Biochemist: The target is an autoinducer binding domain-containing protein from Pseudomonas: MINRTAADWQRLQDLPALLEQLPTLAAELAFPFYSFTYSSQNHQLSAGNLPPQGTQLVQAALDLRPDTRHYSNMPVMWSENAFQSAAGSWATAYALGLRYGWIQPLHDGSGRSSLTLLRPHVRLSITEHYEKAAWVMWLGERLHLAAAREAGLAEREHGPAFNPAQRNRCN

The starting minibinder is: MKTIEELDKQGDRARRKFIELFFRIFVENEETGMSKEERKELAKEALKVFVELMEINLELIKKQ

Backbone model:
Amino acid sequence: MINRTAADWQRLQDLPALLEQLPTLAAELAFPFYSFTYSSQNHQLSAGNLPPQGTQLVQAALDLRPDTRHYSNMPVMWSENAFQSAAGSWATAYALGLRYGWIQPLHDGSGRSSLTLLRPHVRLSITEHYEKAAWVMWLGERLHLAAAREAGLAEREHGPAFNPAQRNRCN
Amino acid sequence: MKTIEELDKQGDRARRKFIELFFRIFVENEETGMSKEERKELAKEALKVFVELMEINLELIKKQ
Repeated sequence: MINRTAADWQRLQDLPALLEQLPTLAAELAFPFYSFTYSSQNHQLSAGNLPPQGTQLVQAALDLRPDTRHYSNMPVMWSENAFQSAAGSWATAYALGLRYGWIQPLHDGSGRSSLTLLRPHVRLSITEHYEKAAWVMWLGERLHLAAAREAGLAEREHGPAFNPAQRNRCN
Repeated sequence: MKTIEELDKQGDRARRKFIELFFRIFVENEETGMSKEERKELAKEALKVFVELMEINLELIKKQ
């Protein structure tokens, strides 16, 4: 379990700083594989160390939750059940060592993100999930808000000319 | 019976509460000197909120 003061955690609000610390924090939580993605109408970013197919596998697991009309912030447990609608995806994930962990999604009016933590060994117990859930939810929220701020800055610098009608609903 | 939107809002509130309780128990407790009795009561509340999060997730899955 990560052991940090509340003041130290609050100072990690800047996206570059959070992304720089993300691999260390993931390793401290015992997950050598991590991935963070953020998307809005005009901005997308991704950071992580998953094998090449990993981002597509994360999206496939998220797509098992088809109630996209009302985005959910609830965790998606990484298991064979997460890939029921994506034939072969679980076998691929398993072969790559992406076997145990979960995805913590978050969405709001700015956009949608996910923080994924995975490991090749040691099944995830309910006790371990409970003990680590708050840290992962907190980190996911910090990353999301920081990414949203970056997206707002990028939109202001580059303008919205490419998709003007869609931008009216981003904020 | 709750709508998907109501469940999502309930889930957001529960998630924020769980994070708050967790930090009070495991981070701020070391800085504030929380008593054993206080820590035990907060831990009970944190577990209750975590179970609520799991129940909300299951209910959202059933509405698919």

Structural biologist: All structures here, and all verdicts on binding, are computed rather than measured.

Biochemist: What does R15Y do in the binder's first helix?

Structural biologist: The starting design has no reliable placement, so its residues have no assignable partners. Predicted affinity is about unchanged, although Tyr15 settles against the target's Asn73, Leu106 and Met137. We keep the starting sequence.

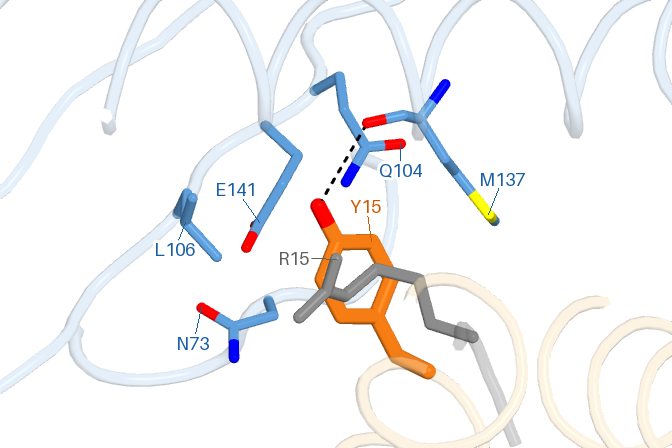
R15Y near target Asn73, Leu106 and Met137, with the old side chain gray, the new one orange and target residues blue. Here and below, any dashes link polar atoms that lie close in one sampled model; the text follows the consensus of the predictions, so the two can differ.

Biochemist: What about D8T, D12A and F26M, in the same helix?

Structural biologist: This mutant is predicted to bind worse. Its placement is also uncertain, so contacts cannot explain why.

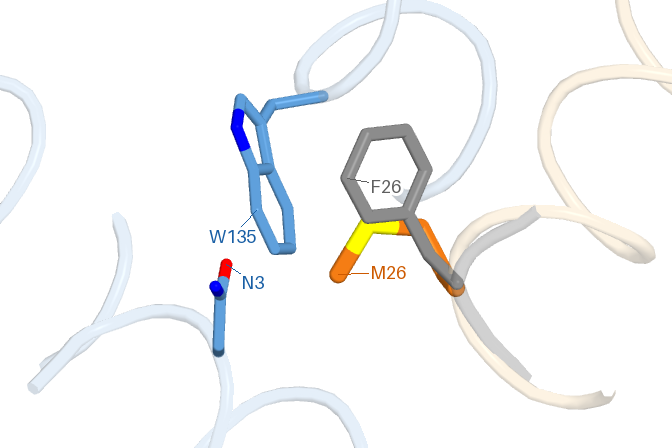
F26M near target Asn3 and Trp135, with the old binder overlaid on the new pose.

Biochemist: And D12L with F18Y?

Structural biologist: The calculation disfavors the pair, again without a dependable pose. Both this mutant and the previous one lose Asp12, but neither isolates that loss.

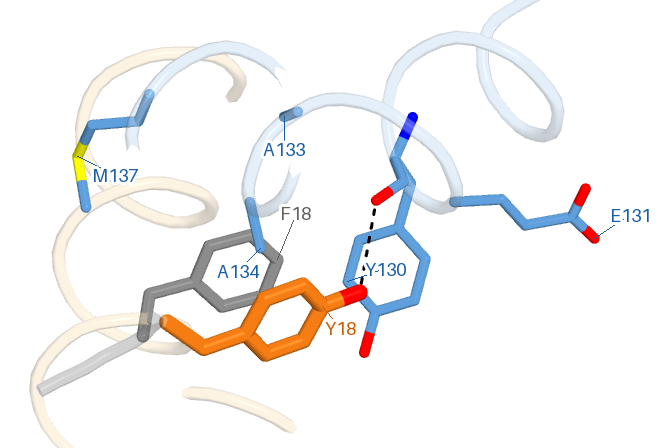
F18Y near target Tyr130, Ala133, Ala134 and Met137.

Biochemist: Suppose we combine F23Y and E31Y with L60M in the second helix?

Structural biologist: Predicted binding hardly moves, and the binder still finds no definite position.

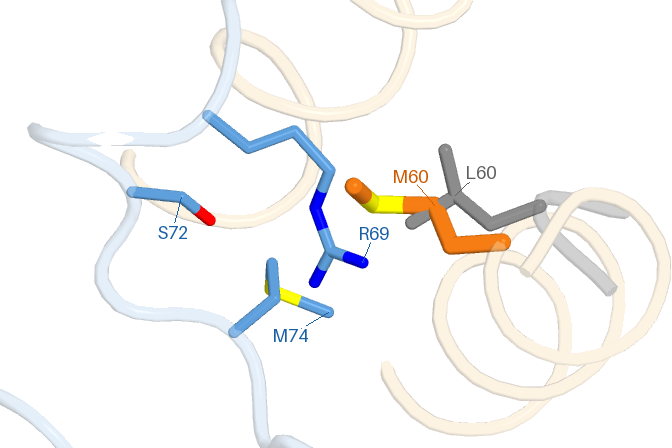
L60M near target Arg69, Ser72 and Met74, with the old binder overlaid on the new pose.

Biochemist: How about F22I and N57H, one in each helix?

Structural biologist: The calculation is indifferent. With the docking unresolved, that says little about either position.

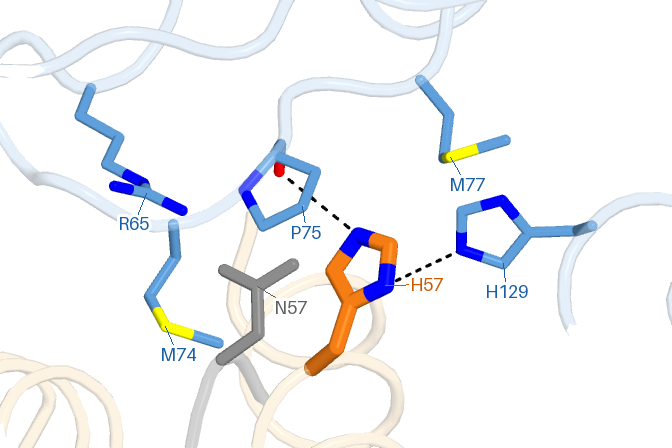
N57H near target Arg65, Met74 and Pro75.

Biochemist: What if R16N removes a positive charge from the first helix?

Structural biologist: Predicted affinity stays similar, and no trustworthy interface emerges.

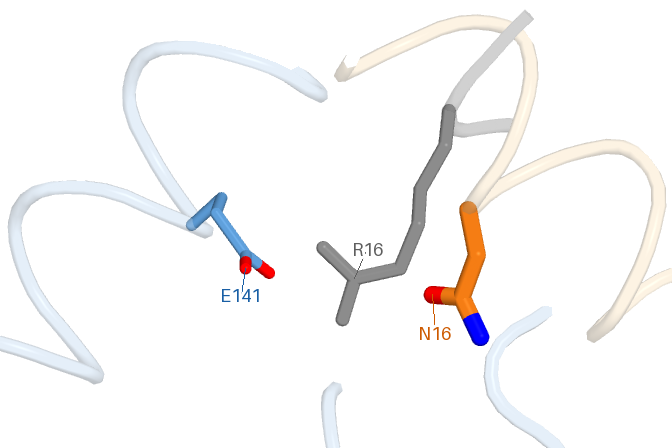
R16N near target Glu141.

Biochemist: And E5M in the first helix with L53Q in the second?

Structural biologist: Predicted affinity is lower. A polar glutamine might cost hydrophobic packing, but the pose is uncertain and two residues change.

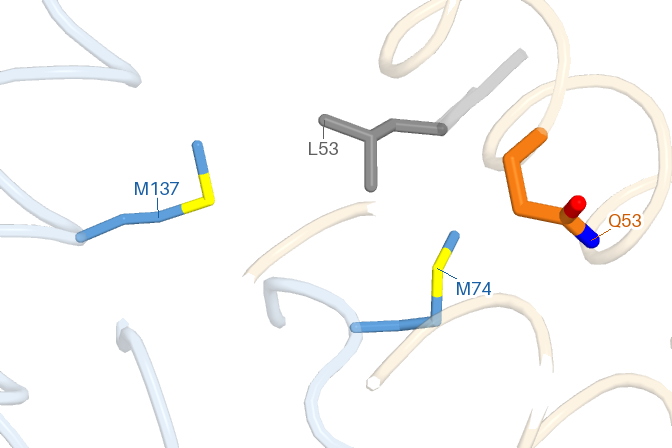
L53Q near target Met74 and Met137.

Biochemist: What does L53F do alone?

Structural biologist: Leu53 has no established partners. The mutant is predicted to bind far better and becomes the parent sequence. The binder now takes a defined position, with Phe53 against the target's Met74, Pro75 and Met137. Flexible methionines and proline rings pack well against aromatics, so the larger ring probably fills a hydrophobic patch that leucine cannot.

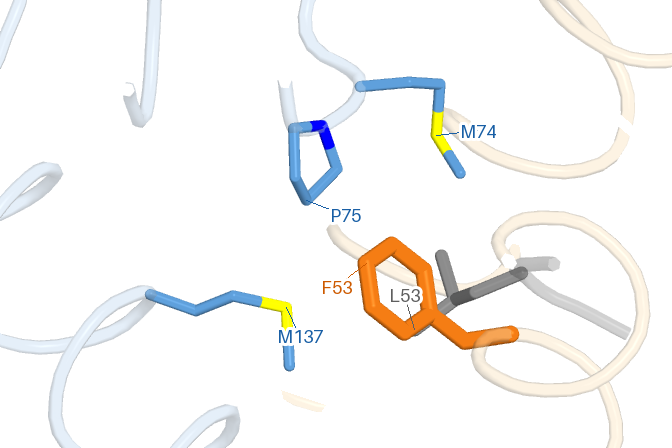
L53F near target Met74, Pro75 and Met137.

Biochemist: What happens with E30A?

Structural biologist: Glu30 rests on the target's Ala6. Predicted affinity is essentially the same. Alanine only grazes Ala6, suggesting that this contact matters little.

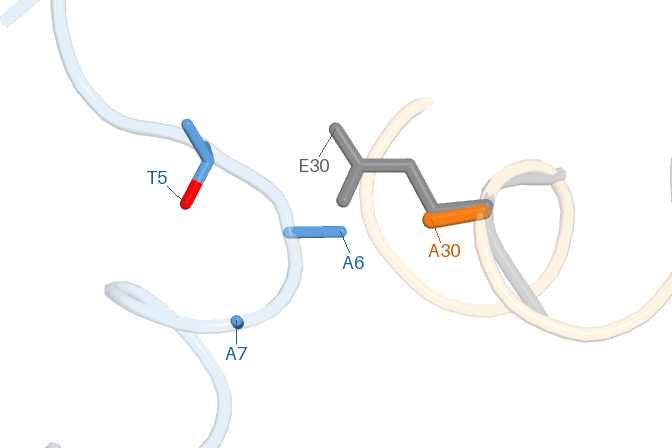
E30A near target Thr5, Ala6 and Ala7.

Biochemist: And E30S, L60N and Q64D together?

Structural biologist: Besides Glu30's contact, Leu60 packs against the target's Arg69 and Met74, while the terminal Gln64 has no lasting partner. This mutant is strongly disfavored by the calculation. Ser30 loses contact, Asn60 hydrogen-bonds to Arg69, Asp64 makes a backbone hydrogen bond with target Asn81, and binder Ile56 reaches Met74. Since position 30 tolerates alanine, I suspect the lost leucine packing, though it is not tested alone.

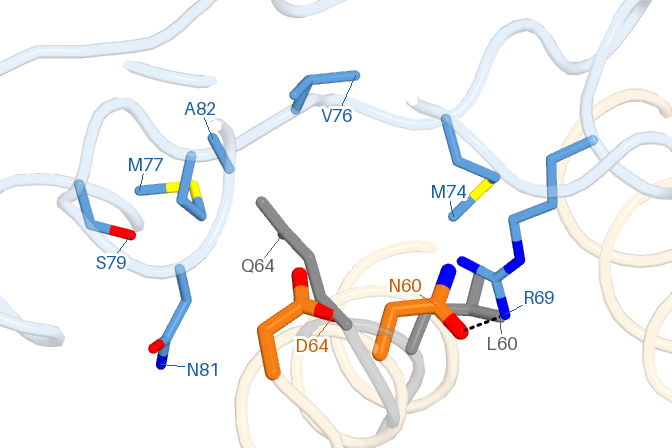
L60N and Q64D near target Arg69, Met74 and Asn81.

Biochemist: What about I19H, F22Y and M54I?

Structural biologist: Ile19 touches the target's Met137 and Glu141, Phe22 its Trp135 and Trp138, and Met54 its His129, Tyr130 and Ala133. Predicted affinity is much lower, and the defined pose disappears. Added polarity at 19 or 22, or a branched side chain at 54, could each disturb the packing.

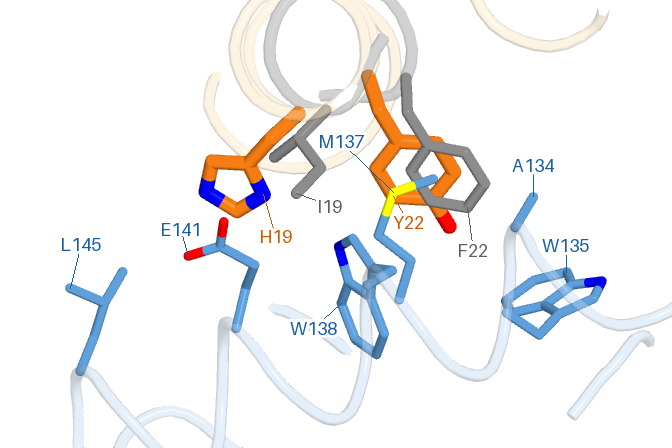
I19H and F22Y near target Trp135, Met137, Trp138 and Glu141.

Biochemist: Does E31H change anything?

Structural biologist: Glu31 only brushes the target's Gln10. The mutant is predicted to bind about as well as the parent sequence, and histidine finds no regular partner.

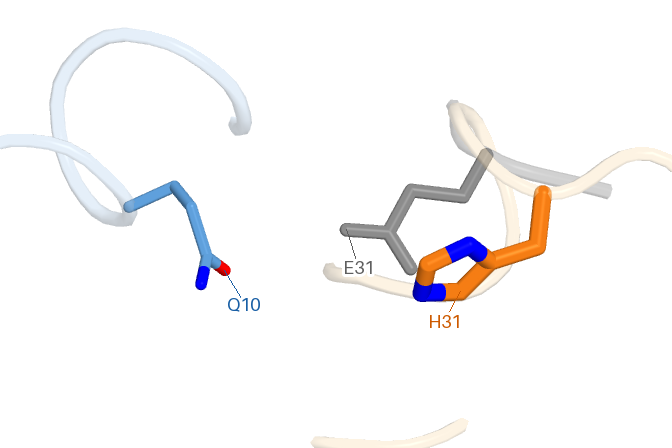
E31H near target Gln10.

Biochemist: And reversing that charge with E31K?

Structural biologist: Replacing the same marginal contact again leaves predicted affinity level. Lysine also makes no persistent contact, so charge seems unimportant here.

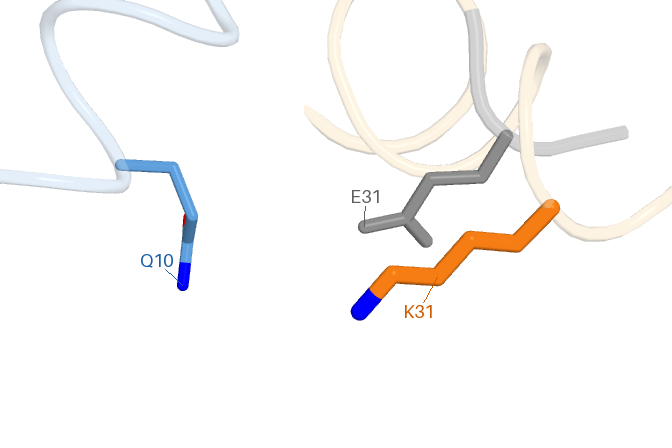
E31K near target Gln10.

Biochemist: How do D8N, F22N and A43R fare?

Structural biologist: Asp8 forms a salt bridge with the target's Arg69, and both hydrogen-bonds to and packs against its Ser72. Phe22 lies on the two tryptophans, and Ala43 has no steady partner. The calculation favors this mutant, which becomes the parent sequence.

The binder shifts. Asn8 hydrogen-bonds to the backbone of target His70 and still touches Ser72, Asn22 meets target Ala134, and Arg43 skims target Tyr130. Binder Ile4 trades Arg69 for target Asp67 and His70, and binder Phe18 gains Tyr130. Binder Asp12 loses its packing on target Asn73, and Arg15 its salt bridge to target Glu141. The new seating may fit better overall, but no single substitution can be credited.

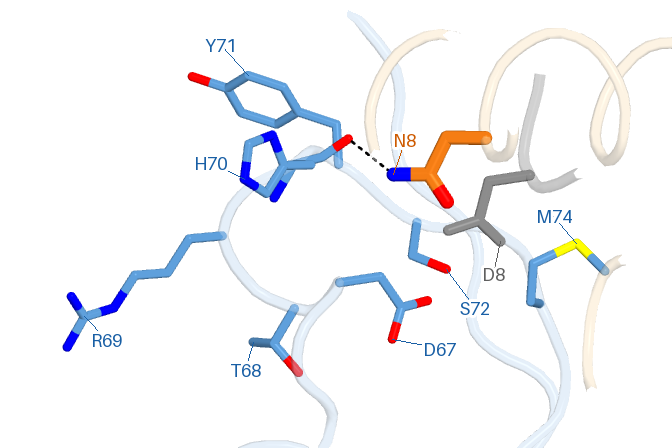
D8N near target Arg69, His70 and Ser72.

Biochemist: What about E30K with L47M?

Structural biologist: Glu30 now lightly touches the target's Thr5, and Leu47 packs against its Tyr130. The mutant is predicted to bind worse. Lys30 loses contact, Met47 keeps Tyr130, and binder Phe23 gains target Ala6. Farther away, binder Ile4 and Asn8 both lose target His70, which may account for the drop, though either substitution could be responsible.

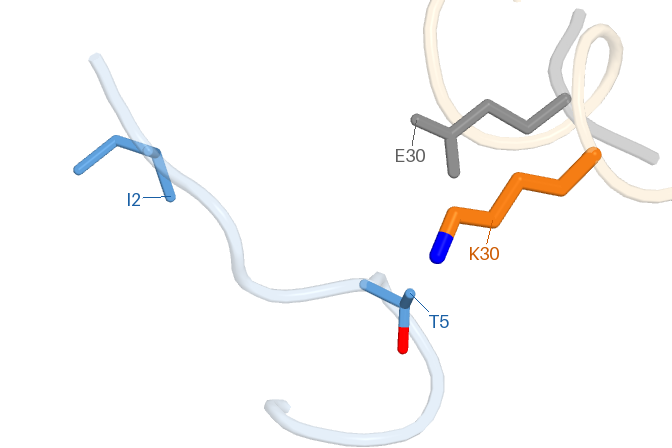
E30K near target Ile2 and Thr5.

Biochemist: And F26H with F50Y?

Structural biologist: Phe26 has no consistent partner, while Phe50 sits on the target's His129, Tyr130 and Ala133. Predicted affinity is higher, and this becomes the parent sequence. His26 packs against target Trp135. Tyr50 keeps His129 and Tyr130, exchanges Ala133 for Ile126, and hydrogen-bonds to His129. Both substitutions retain a ring while adding polarity, which plausibly suits these partly polar aromatic neighbors, but their shares cannot be separated.

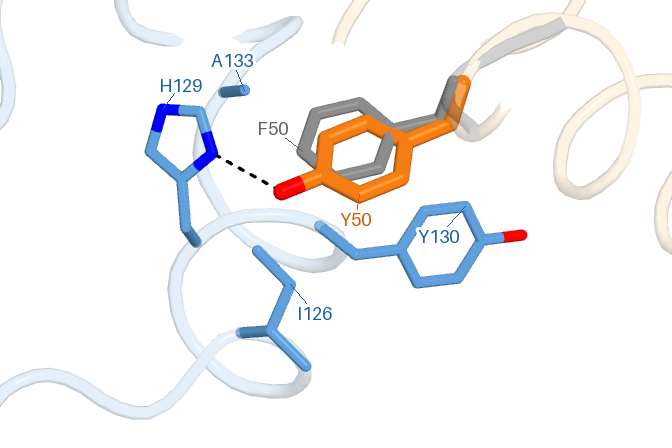
F50Y near target Ile126, His129 and Tyr130.

Biochemist: What do V27I and E30A do together?

Structural biologist: Val27 contacts the target's Ala6 and Trp9, and Glu30 grazes its Arg4 and Thr5. The calculation has no real preference. Ile27 keeps Ala6 and swaps Trp9 for Thr5, while Ala30 loses contact. The extra carbon apparently just redistributes the packing.

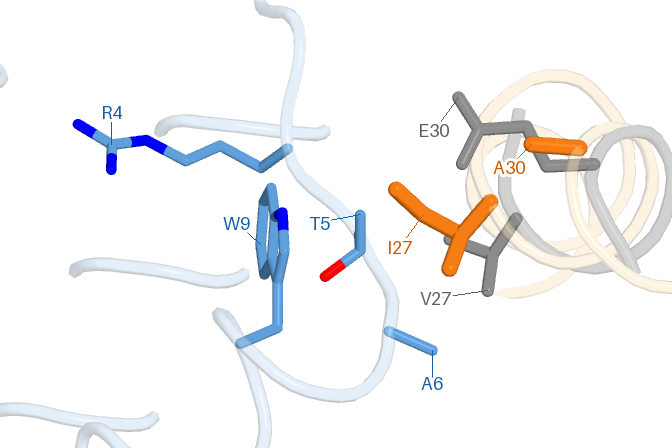
V27I and E30A near target Arg4, Thr5, Ala6 and Trp9.

Biochemist: And A46H in the second helix?

Structural biologist: Ala46 makes glancing contact with the target's Tyr130. Predicted binding is about the same, so the parent sequence stays. His46 packs against Tyr130 and hydrogen-bonds to it, binder Arg15 regains target Glu141, and binder Asn22 and Val27 reach target Trp135. However, Val27 leaves Ala6 and Trp9, so gains and losses may cancel.

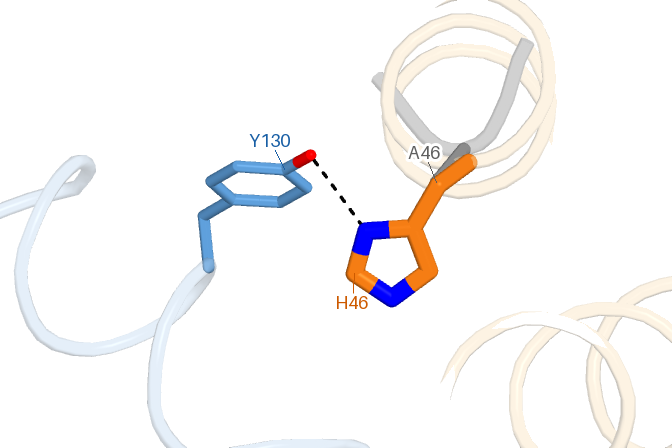
A46H near target Tyr130.

Biochemist: Which design comes out best overall?

Structural biologist: The one carrying L53F, D8N, F22N, A43R, F26H and F50Y, which has a confidently modelled interface and is predicted to bind far better than the start: MKTIEELNKQGDRARRKFIELNFRIHVENEETGMSKEERKELRKEALKVYVEFMEINLELIKKQ

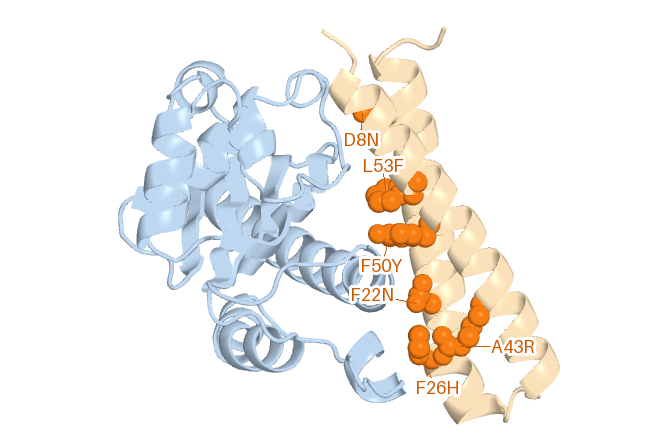
The final complex, with the target pale blue, the binder pale orange and side chains that differ from the start as orange spheres.

Biochemist: So what does this target want from a binder?

Structural biologist: Above all, the predictions favor phenylalanine at binder position 53, against the target's Met74, Pro75 and Met137. Hydrophobic residues surround it: binder Ile56 and Leu60 on Met74, Phe18 and Ile19 on Met137, Leu47 on target Tyr130, and Met54 on target Met77 and His129. Farther along, binder Phe23 and Val27 cover target Trp9.

Polar side chains appear useful where they have partners: binder Asn8 with the backbone of target His70, Asp12 with Asn73, Tyr50 with His129, and Asn57 with Arg65 and the Pro75 backbone. The favored design also sets His26 against target Trp135 and a small Asn22 against Ala134. Evidence for these choices comes from combined substitutions or modelled contacts alone.

Positions 30 and 31 gain nothing from the single substitutions tried. The predictions argue against polar replacements for the hydrophobic residues at 19, 53 and 60, although each is seen only alongside other changes. They also caution against chasing hydrogen bonds at the expense of existing packing.